Mutating a nanobody against bacterial MutS

The target was the bacterial DNA mismatch repair protein MutS, possibly a single domain of it.

Target sequence: MSDKYEVQEYPINGMLDLHAFKPNEINSLIPEYITECINRNIVEIRIIHGKGKGVLRRGVHAILERDPRVISFEMAKDRSSWGATIVHLTPAL

Starting nanobody, numbered sequentially along the chain: QVQLQESGGGLVQPGGSLRLSCAASGSTGSISGMGWYRQAPGKQREQVATITTGGGPDYADSVKGRFTISRDNAKNTVYLQMNSLKPEDTAVYYCNALTLVNSDMLSLSWGQGTQVTVSS

Structure prediction before any mutation:
Amino acid sequence: MSDKYEVQEYPINGMLDLHAFKPNEINSLIPEYITECINRNIVEIRIIHGKGKGVLRRGVHAILERDPRVISFEMAKDRSSWGATIVHLTPAL
Amino acid sequence: QVQLQESGGGLVQPGGSLRLSCAASGSTGSISGMGWYRQAPGKQREQVATITTGGGPDYADSVKGRFTISRDNAKNTVYLQMNSLKPEDTAVYYCNALTLVNSDMLSLSWGQGTQVTVSS
Repeated sequence: MSDKYEVQEYPINGMLDLHAFKPNEINSLIPEYITECINRNIVEIRIIHGKGKGVLRRGVHAILERDPRVISFEMAKDRSSWGATIVHLTPAL
Repeated sequence: QVQLQESGGGLVQPGGSLRLSCAASGSTGSISGMGWYRQAPGKQREQVATITTGGGPDYADSVKGRFTISRDNAKNTVYLQMNSLKPEDTAVYYCNALTLVNSDMLSLSWGQGTQVTVSS
């Protein structure tokens, strides 16, 4: 019987690639990724959510709007991007 | 290498209550967050409630005021108290955990699920 454990790994390097991720699975990942980035003085991050129907994008934006550590965020304007949001974070105290 | 085991599911009448437990084992000292998700037949898995090292719980709008997530760090266990259950809460409930690996990577692990059925 194959093992049912699914392990997904996300390097803490300022780029969080979620484009293959289901929209309903991001609510704990994004805040914890932000925590780990801030702890490493990474205060500008890129979240890749894709261009599709925008469901993942809207989910990402909703989480960012609620997080007090987020100073601002905007859509990446580079045409070569995979539908990404640039996030500016408050530095660690 | 965190292993997760859900328990506490079952059959309950509308208006009833259940308490789900998710016990973590293995390298549990590196857990930074845990959460509950659910999947009803024919639907996508959805977030129910999450709790992180920073403490603050987050809930799906559909369960606010009825469900409460809590954490017992001594037992490496997260709980979901479900009150005022409705038939639309029927689903398999999955626990997940976020783990910090080698101080440079977040890893996401899932449990096997526990069935919750709300029917009269």

All structures and binding outcomes here came from computational prediction, not from measurement.

If T52N+D58Y+L106I was introduced, binding was likely to be far poorer. The model could no longer place the nanobody reliably. In the starting design, our first template, T52 hydrogen-bonded to target E32 and D58 only grazed target N27. L106 paired its backbone with target Y10 and laid its side chain against I12, E32, Y33 and E36. Reshaping such a well-surrounded residue may have been costly, but the three mutations could not be separated.

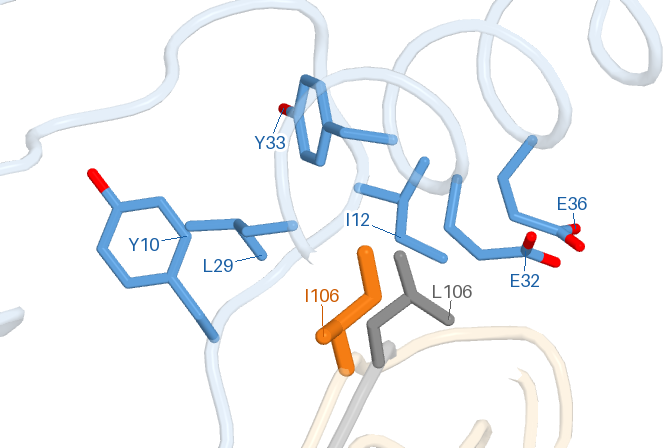
L106I beside target Y10, I12, Y33 and E36, with the old side chain gray, the new one orange and target residues blue. Only one of the repeated predictions is pictured each time, with dashes for its possible hydrogen bonds; the discussion ignores those that don't recur across predictions.

Next came mutant N96L+L100F+S107Y; predicted binding was greatly diminished. No dependable complex emerged. Binder N96 had made no steady contact, L100 had rested on target E36, and S107 had skimmed target V7, Q8 and E9. Two bulky rings arriving at once may have crowded the CDR3 loop.

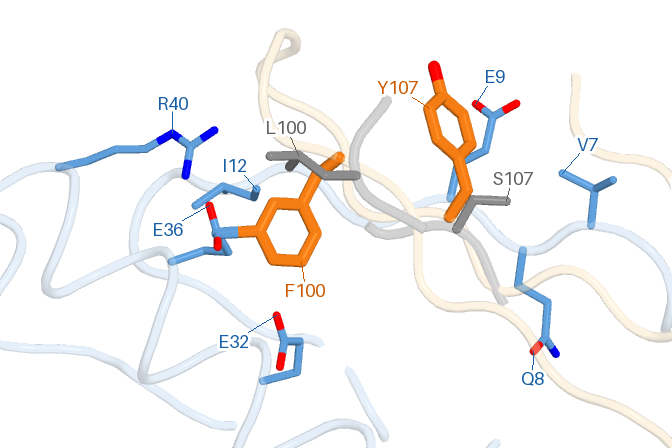
L100F and S107Y with target V7, Q8, E9 and E36.

Through N96Q+M105T, predicted affinity rose. Glutamine is one carbon longer than asparagine, and binder Q96 now reached target S28 with a hydrogen bond. T105 kept methionine's contacts with target E9 and Y10 but not P11, and binder Q47 lost its hydrogen bond to target N27. The new bond was a plausible contributor, though neither mutation was tested alone. This mutant became the template.

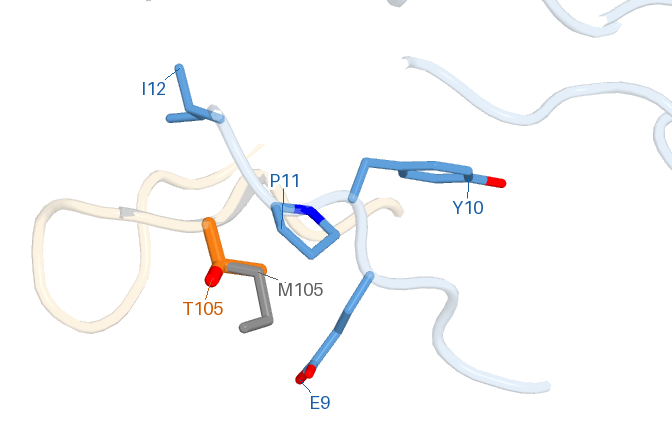
M105T beside target E9, Y10 and P11.

With T53K+L106W, binding was likely to be much poorer. The model found no convincing arrangement. Binder T53 had only brushed target E32, whereas L106 sat among target I12, E32, Y33 and E36. Tryptophan may have been too large for that space, although the lysine could also have contributed.

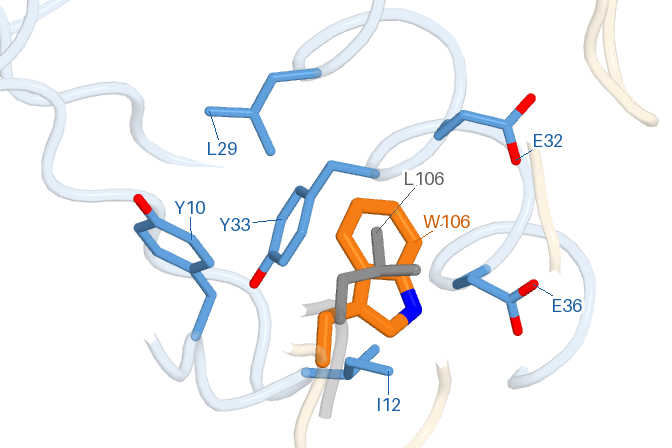
L106W among target I12, E32, Y33 and E36.

Then came mutant T52S+L106F; predicted binding was sharply diminished. Again the binding mode was uncertain. In this template, binder T52 hardly met target E32, so suspicion fell on position 106. Phenylalanine is hydrophobic like leucine, but its flat, rigid ring may have fitted poorly beside target I12 and Y33.

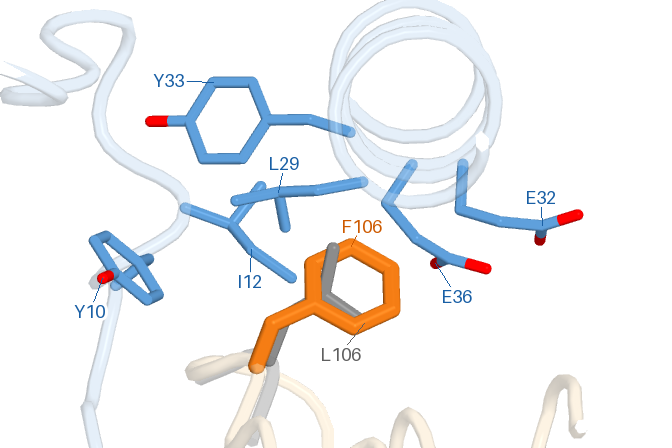
L106F beside target Y10, I12, Y33 and E36.

It was through S32K+S107A+L108F that the binder changed next, and its predicted affinity rose. Binder K32 traded serine's hydrogen bond to target E32 for a salt bridge with target E36, while still lying against E32. A long, positive side chain suited this acidic helix. A107 settled against target E9, and F108 kept leucine's backbone bond to target Q8 and contacts with F21 and L29, adding Y10. Elsewhere, binder R45 gained a salt bridge with target E6, while Q96 and L98 let go of target S28 and Q47 drew back from N27. All three mutations entered the template, sharing the credit.

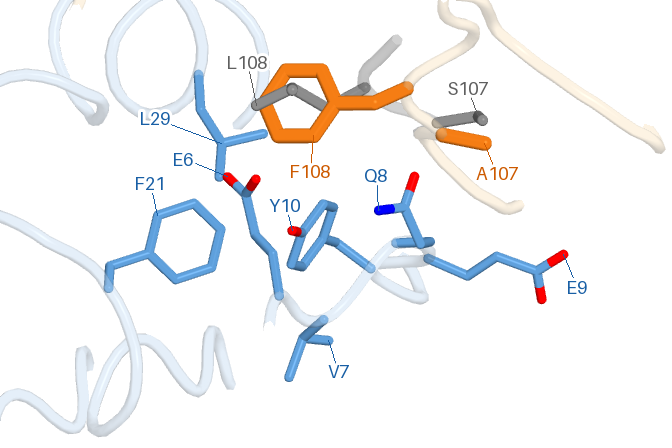
L108F and S107A with target Q8, E9, Y10, F21 and L29.

If D104S+T105S+L106P was made, binding was expected to be far poorer. No trustworthy structure resulted. This stretch of CDR3 had run along a target strand, with D104 bonded backbone to backbone with target I12, T105 against E9, Y10 and P11, and L106 paired with Y10. Proline has no backbone amide hydrogen to donate, so it probably disrupted that pairing.

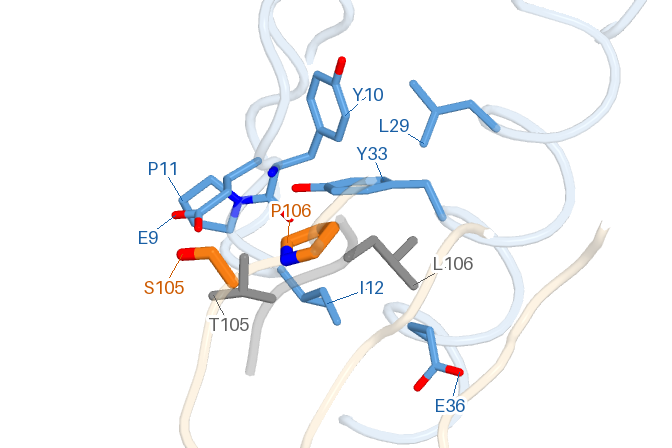
L106P and T105S, laid onto the earlier design's pose, with target E9, Y10, P11 and I12.

For mutant L98I+D104T+F108M, predicted binding was diminished. Binder I98 added target S28 to leucine's contacts with L29 and E32, and T104 kept the backbone bond to target I12. M108 still reached target F21 and L29 but lost Y10, and binder R45 lost its salt bridge with target E6. Fresh contacts from binder T52 and T53 to target E32 apparently did not compensate.

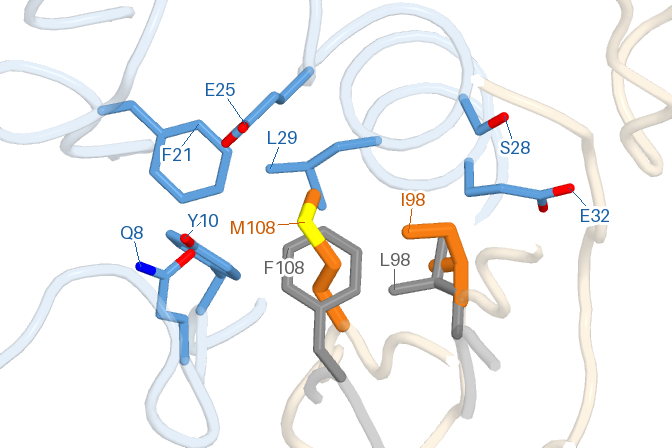
F108M and L98I with target Y10, F21, S28, L29 and E32.

Through D58E+L106V+F108S, predicted affinity fell. Binder D58 had hydrogen-bonded to target N27, whereas the longer E58 merely grazed target R66. V106 kept its backbone pairing and touched target I12 and E36, but fell short of E32 and Y33. S108 gained a hydrogen bond to target E25 while giving up Y10, F21 and L29, and the bridge from binder R45 to target E6 disappeared. The new polar contacts, including one from binder Y37, seemed a poor exchange for so much hydrophobic packing.

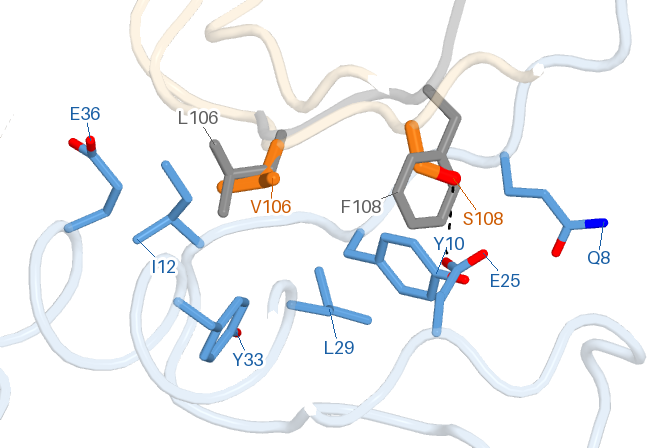
L106V and F108S with target Y10, I12, E25, L29 and Y33.

With S103A+D104N+A107N, binding was likely to be poorer. Yet binder 103 kept its backbone bond to target R40, 104 its backbone bond to I12, and 107 its contact with E9. The contacts did not explain this result.

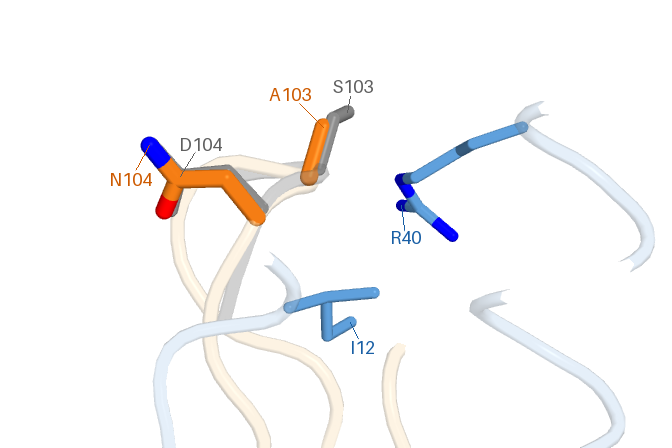
D104N and S103A beside target I12 and R40.

Next was mutant L100G+D104H+L106F; predicted binding was greatly diminished. The model could not settle on a complex. Glycine removed the side chain that had leaned on target E36, histidine replaced the charge at the residue paired with target I12, and phenylalanine again put a ring into leucine's place beside target Y33. Any of these could have unsettled the loop.

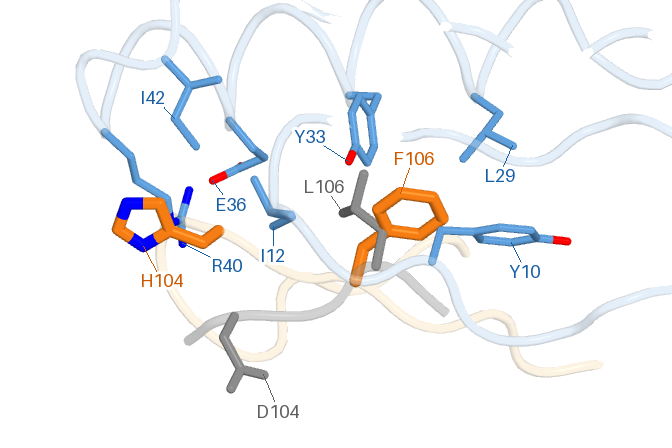
L106F and D104H, laid onto the earlier design's pose, with target I12, Y33, E36 and R40.

Through L98I+D104T, this time with F108 intact, predicted affinity fell. Binder I98 touched target S28 but lost L29 and E32, while T104 kept its backbone bond to target I12. Binder F108 slipped off target Y10, though T50 and W110 picked up target S28 and E6. So this pair was unfavorable even without F108M, but which member was responsible remained open.

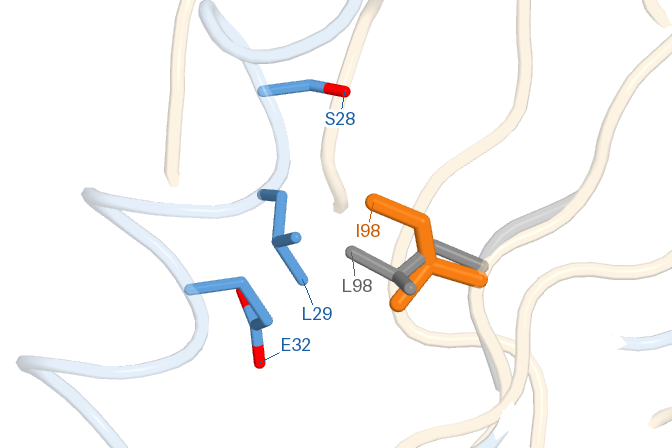
L98I beside target S28, L29 and E32.

If D58G+L98Y+L100K was introduced, binding was likely to be far poorer. The nanobody had no reliable placement. Glycine removed the side chain bonded to target N27, and tyrosine brought a large ring to where leucine had met target L29 and E32. Lysine at 100 might have paired with target E36, but any such attraction did not rescue the combination.

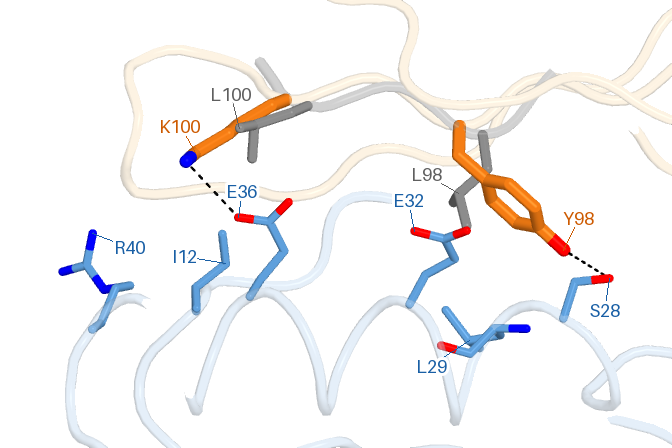
L98Y and L100K with target L29, E32 and E36.

For mutant L100P+A107F+F108Y, predicted binding was sharply diminished. No credible complex remained to inspect. Proline constrained the loop where L100 had met target E36, phenylalanine added bulk beside target E9, and tyrosine brought a hydroxyl toward the hydrophobic target residues F21 and L29. Each was a plausible liability.

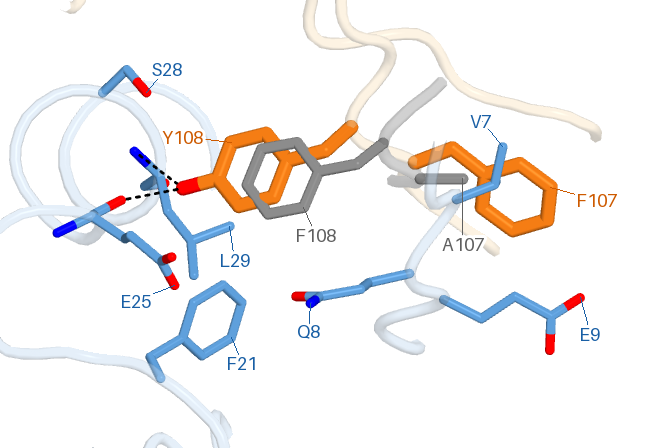
F108Y and A107F with target Q8, E9, F21 and L29.

Through D58H+D104Q, predicted affinity fell steeply. Binder H58 made no lasting contact where aspartate had hydrogen-bonded to target N27. Q104 retained the backbone bond to target I12, but binder R45 lost its salt bridge with target E6. These losses only partly explained so large a drop. Notably, every mutant replacing D104 had fared worse, even when its backbone bond survived, hinting that the aspartate itself mattered.

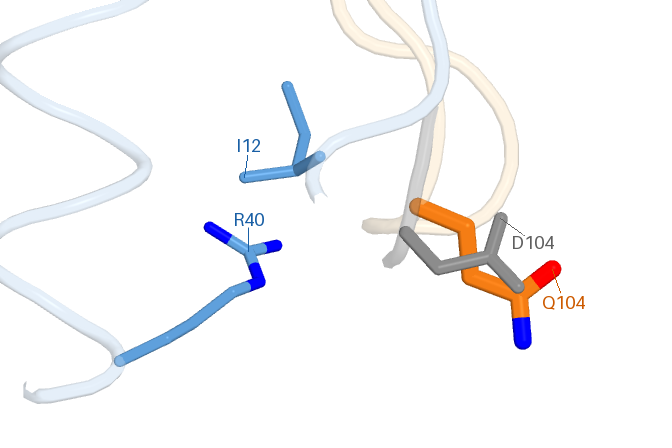
D104Q beside target I12 and R40.

With I31F+G33T+L98I, binding was likely to be better. Binder position 31 made no steady contact before or after. Glycine 33 had made none either, but threonine lay against target S28 and E32 and hydrogen-bonded to E32 through both side chain and backbone. I98 touched target S28, L29 and E32, and binder W110 gained target K4. Meanwhile, binder R45 lost target E6, and T105 lost target Y10 and P11. T33 was the likeliest contributor, though it was not isolated, and L98I evidently could be accommodated in the right company. This mutant became the template.

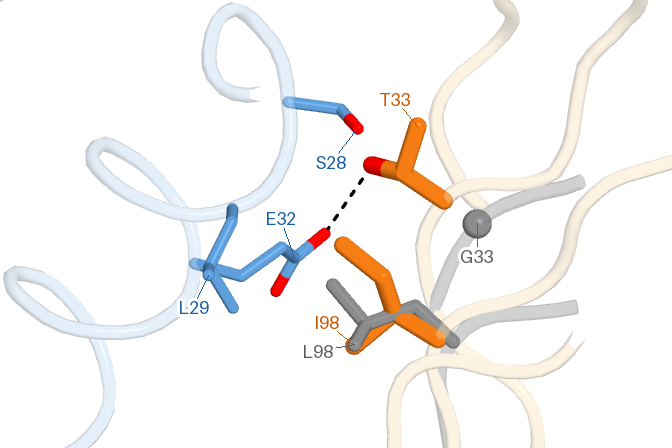
L98I and G33T with target S28, L29 and E32.

Then came mutant T105I+F108I; predicted binding was diminished. Binder I105 touched target E9 just as threonine had. I108 kept the backbone bond to target Q8 and contacts with F21 and L29, even regaining Y10, so that contact alone did not ensure a better design. The visible losses lay elsewhere: binder T33's backbone bond to target E32 and W110's contact with target K4. A small shift of the whole nanobody may have been responsible.

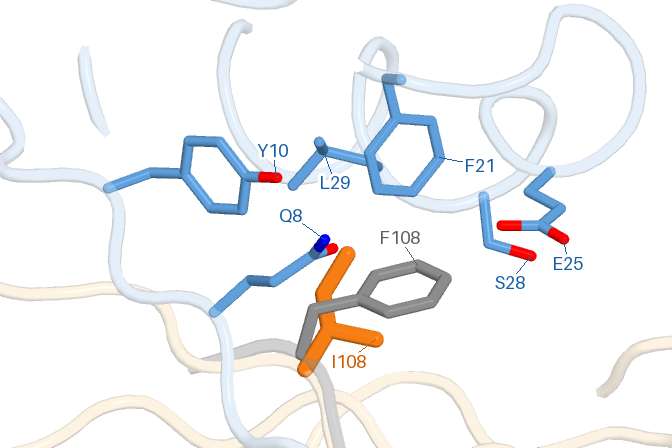
F108I beside target Q8, Y10, F21 and L29.

Through T33I+T105D+L106E, predicted affinity fell steeply. The model gave no dependable binding mode. Isoleucine removed the hydroxyl that had bonded to target E32. Aspartate put a negative charge beside target E9, and glutamate put another into leucine's site, next to target E32 and E36. Charge repulsion probably compounded the loss of hydrophobic contact.

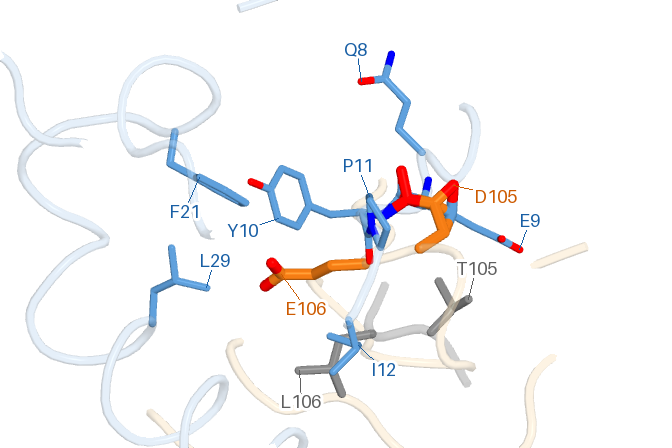
L106E and T105D with target E9, Y10 and I12.

The best design overall was therefore the template carrying I31F+S32K+G33T+N96Q+L98I+M105T+S107A+L108F. It was predicted to bind far better than the starting nanobody, with a confidently modelled interface.

Final sequence: QVQLQESGGGLVQPGGSLRLSCAASGSTGSFKTMGWYRQAPGKQREQVATITTGGGPDYADSVKGRFTISRDNAKNTVYLQMNSLKPEDTAVYYCQAITLVNSDTLAFSWGQGTQVTVSS

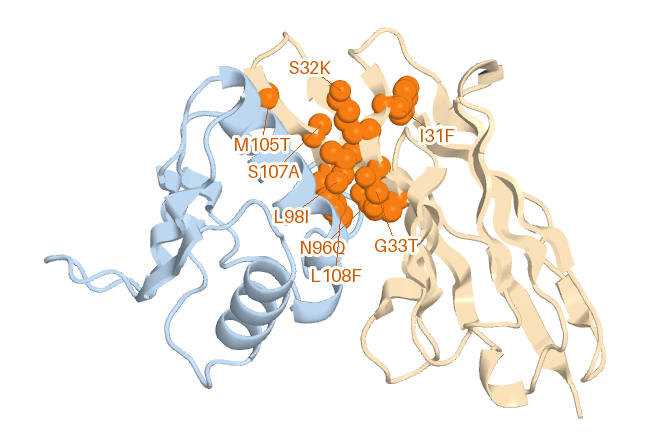
The whole final complex, with the target pale blue, the binder pale orange and side chains that differ from the start as orange spheres.

So what did this target want? The predictions favored a CDR3 that ran along its exposed strand, with the backbones of binder 104, 106 and 108 bonded to target I12, Y10 and Q8, and that of 103 to R40. They favored leucine at 106, phenylalanine at 108 against target F21 and L29, aspartate at 104, and small residues at 105 and 107. Facing the acidic helix, they favored lysine at 32 for target E36, threonine at 33 for target E32, and aliphatic side chains at 98 and 100. Framework residues Y37, R45, Q47 and W110 completed the interface around target N24, E25 and N27.

The things to avoid were any replacement of L106, proline in CDR3, large rings at 98, 100 or 107, a small polar residue at 108, new negative charge near the target's glutamates, and loss of D58 or D104. Because the mutations always came in groups, these remained inferences from the predictions rather than effects established one residue at a time.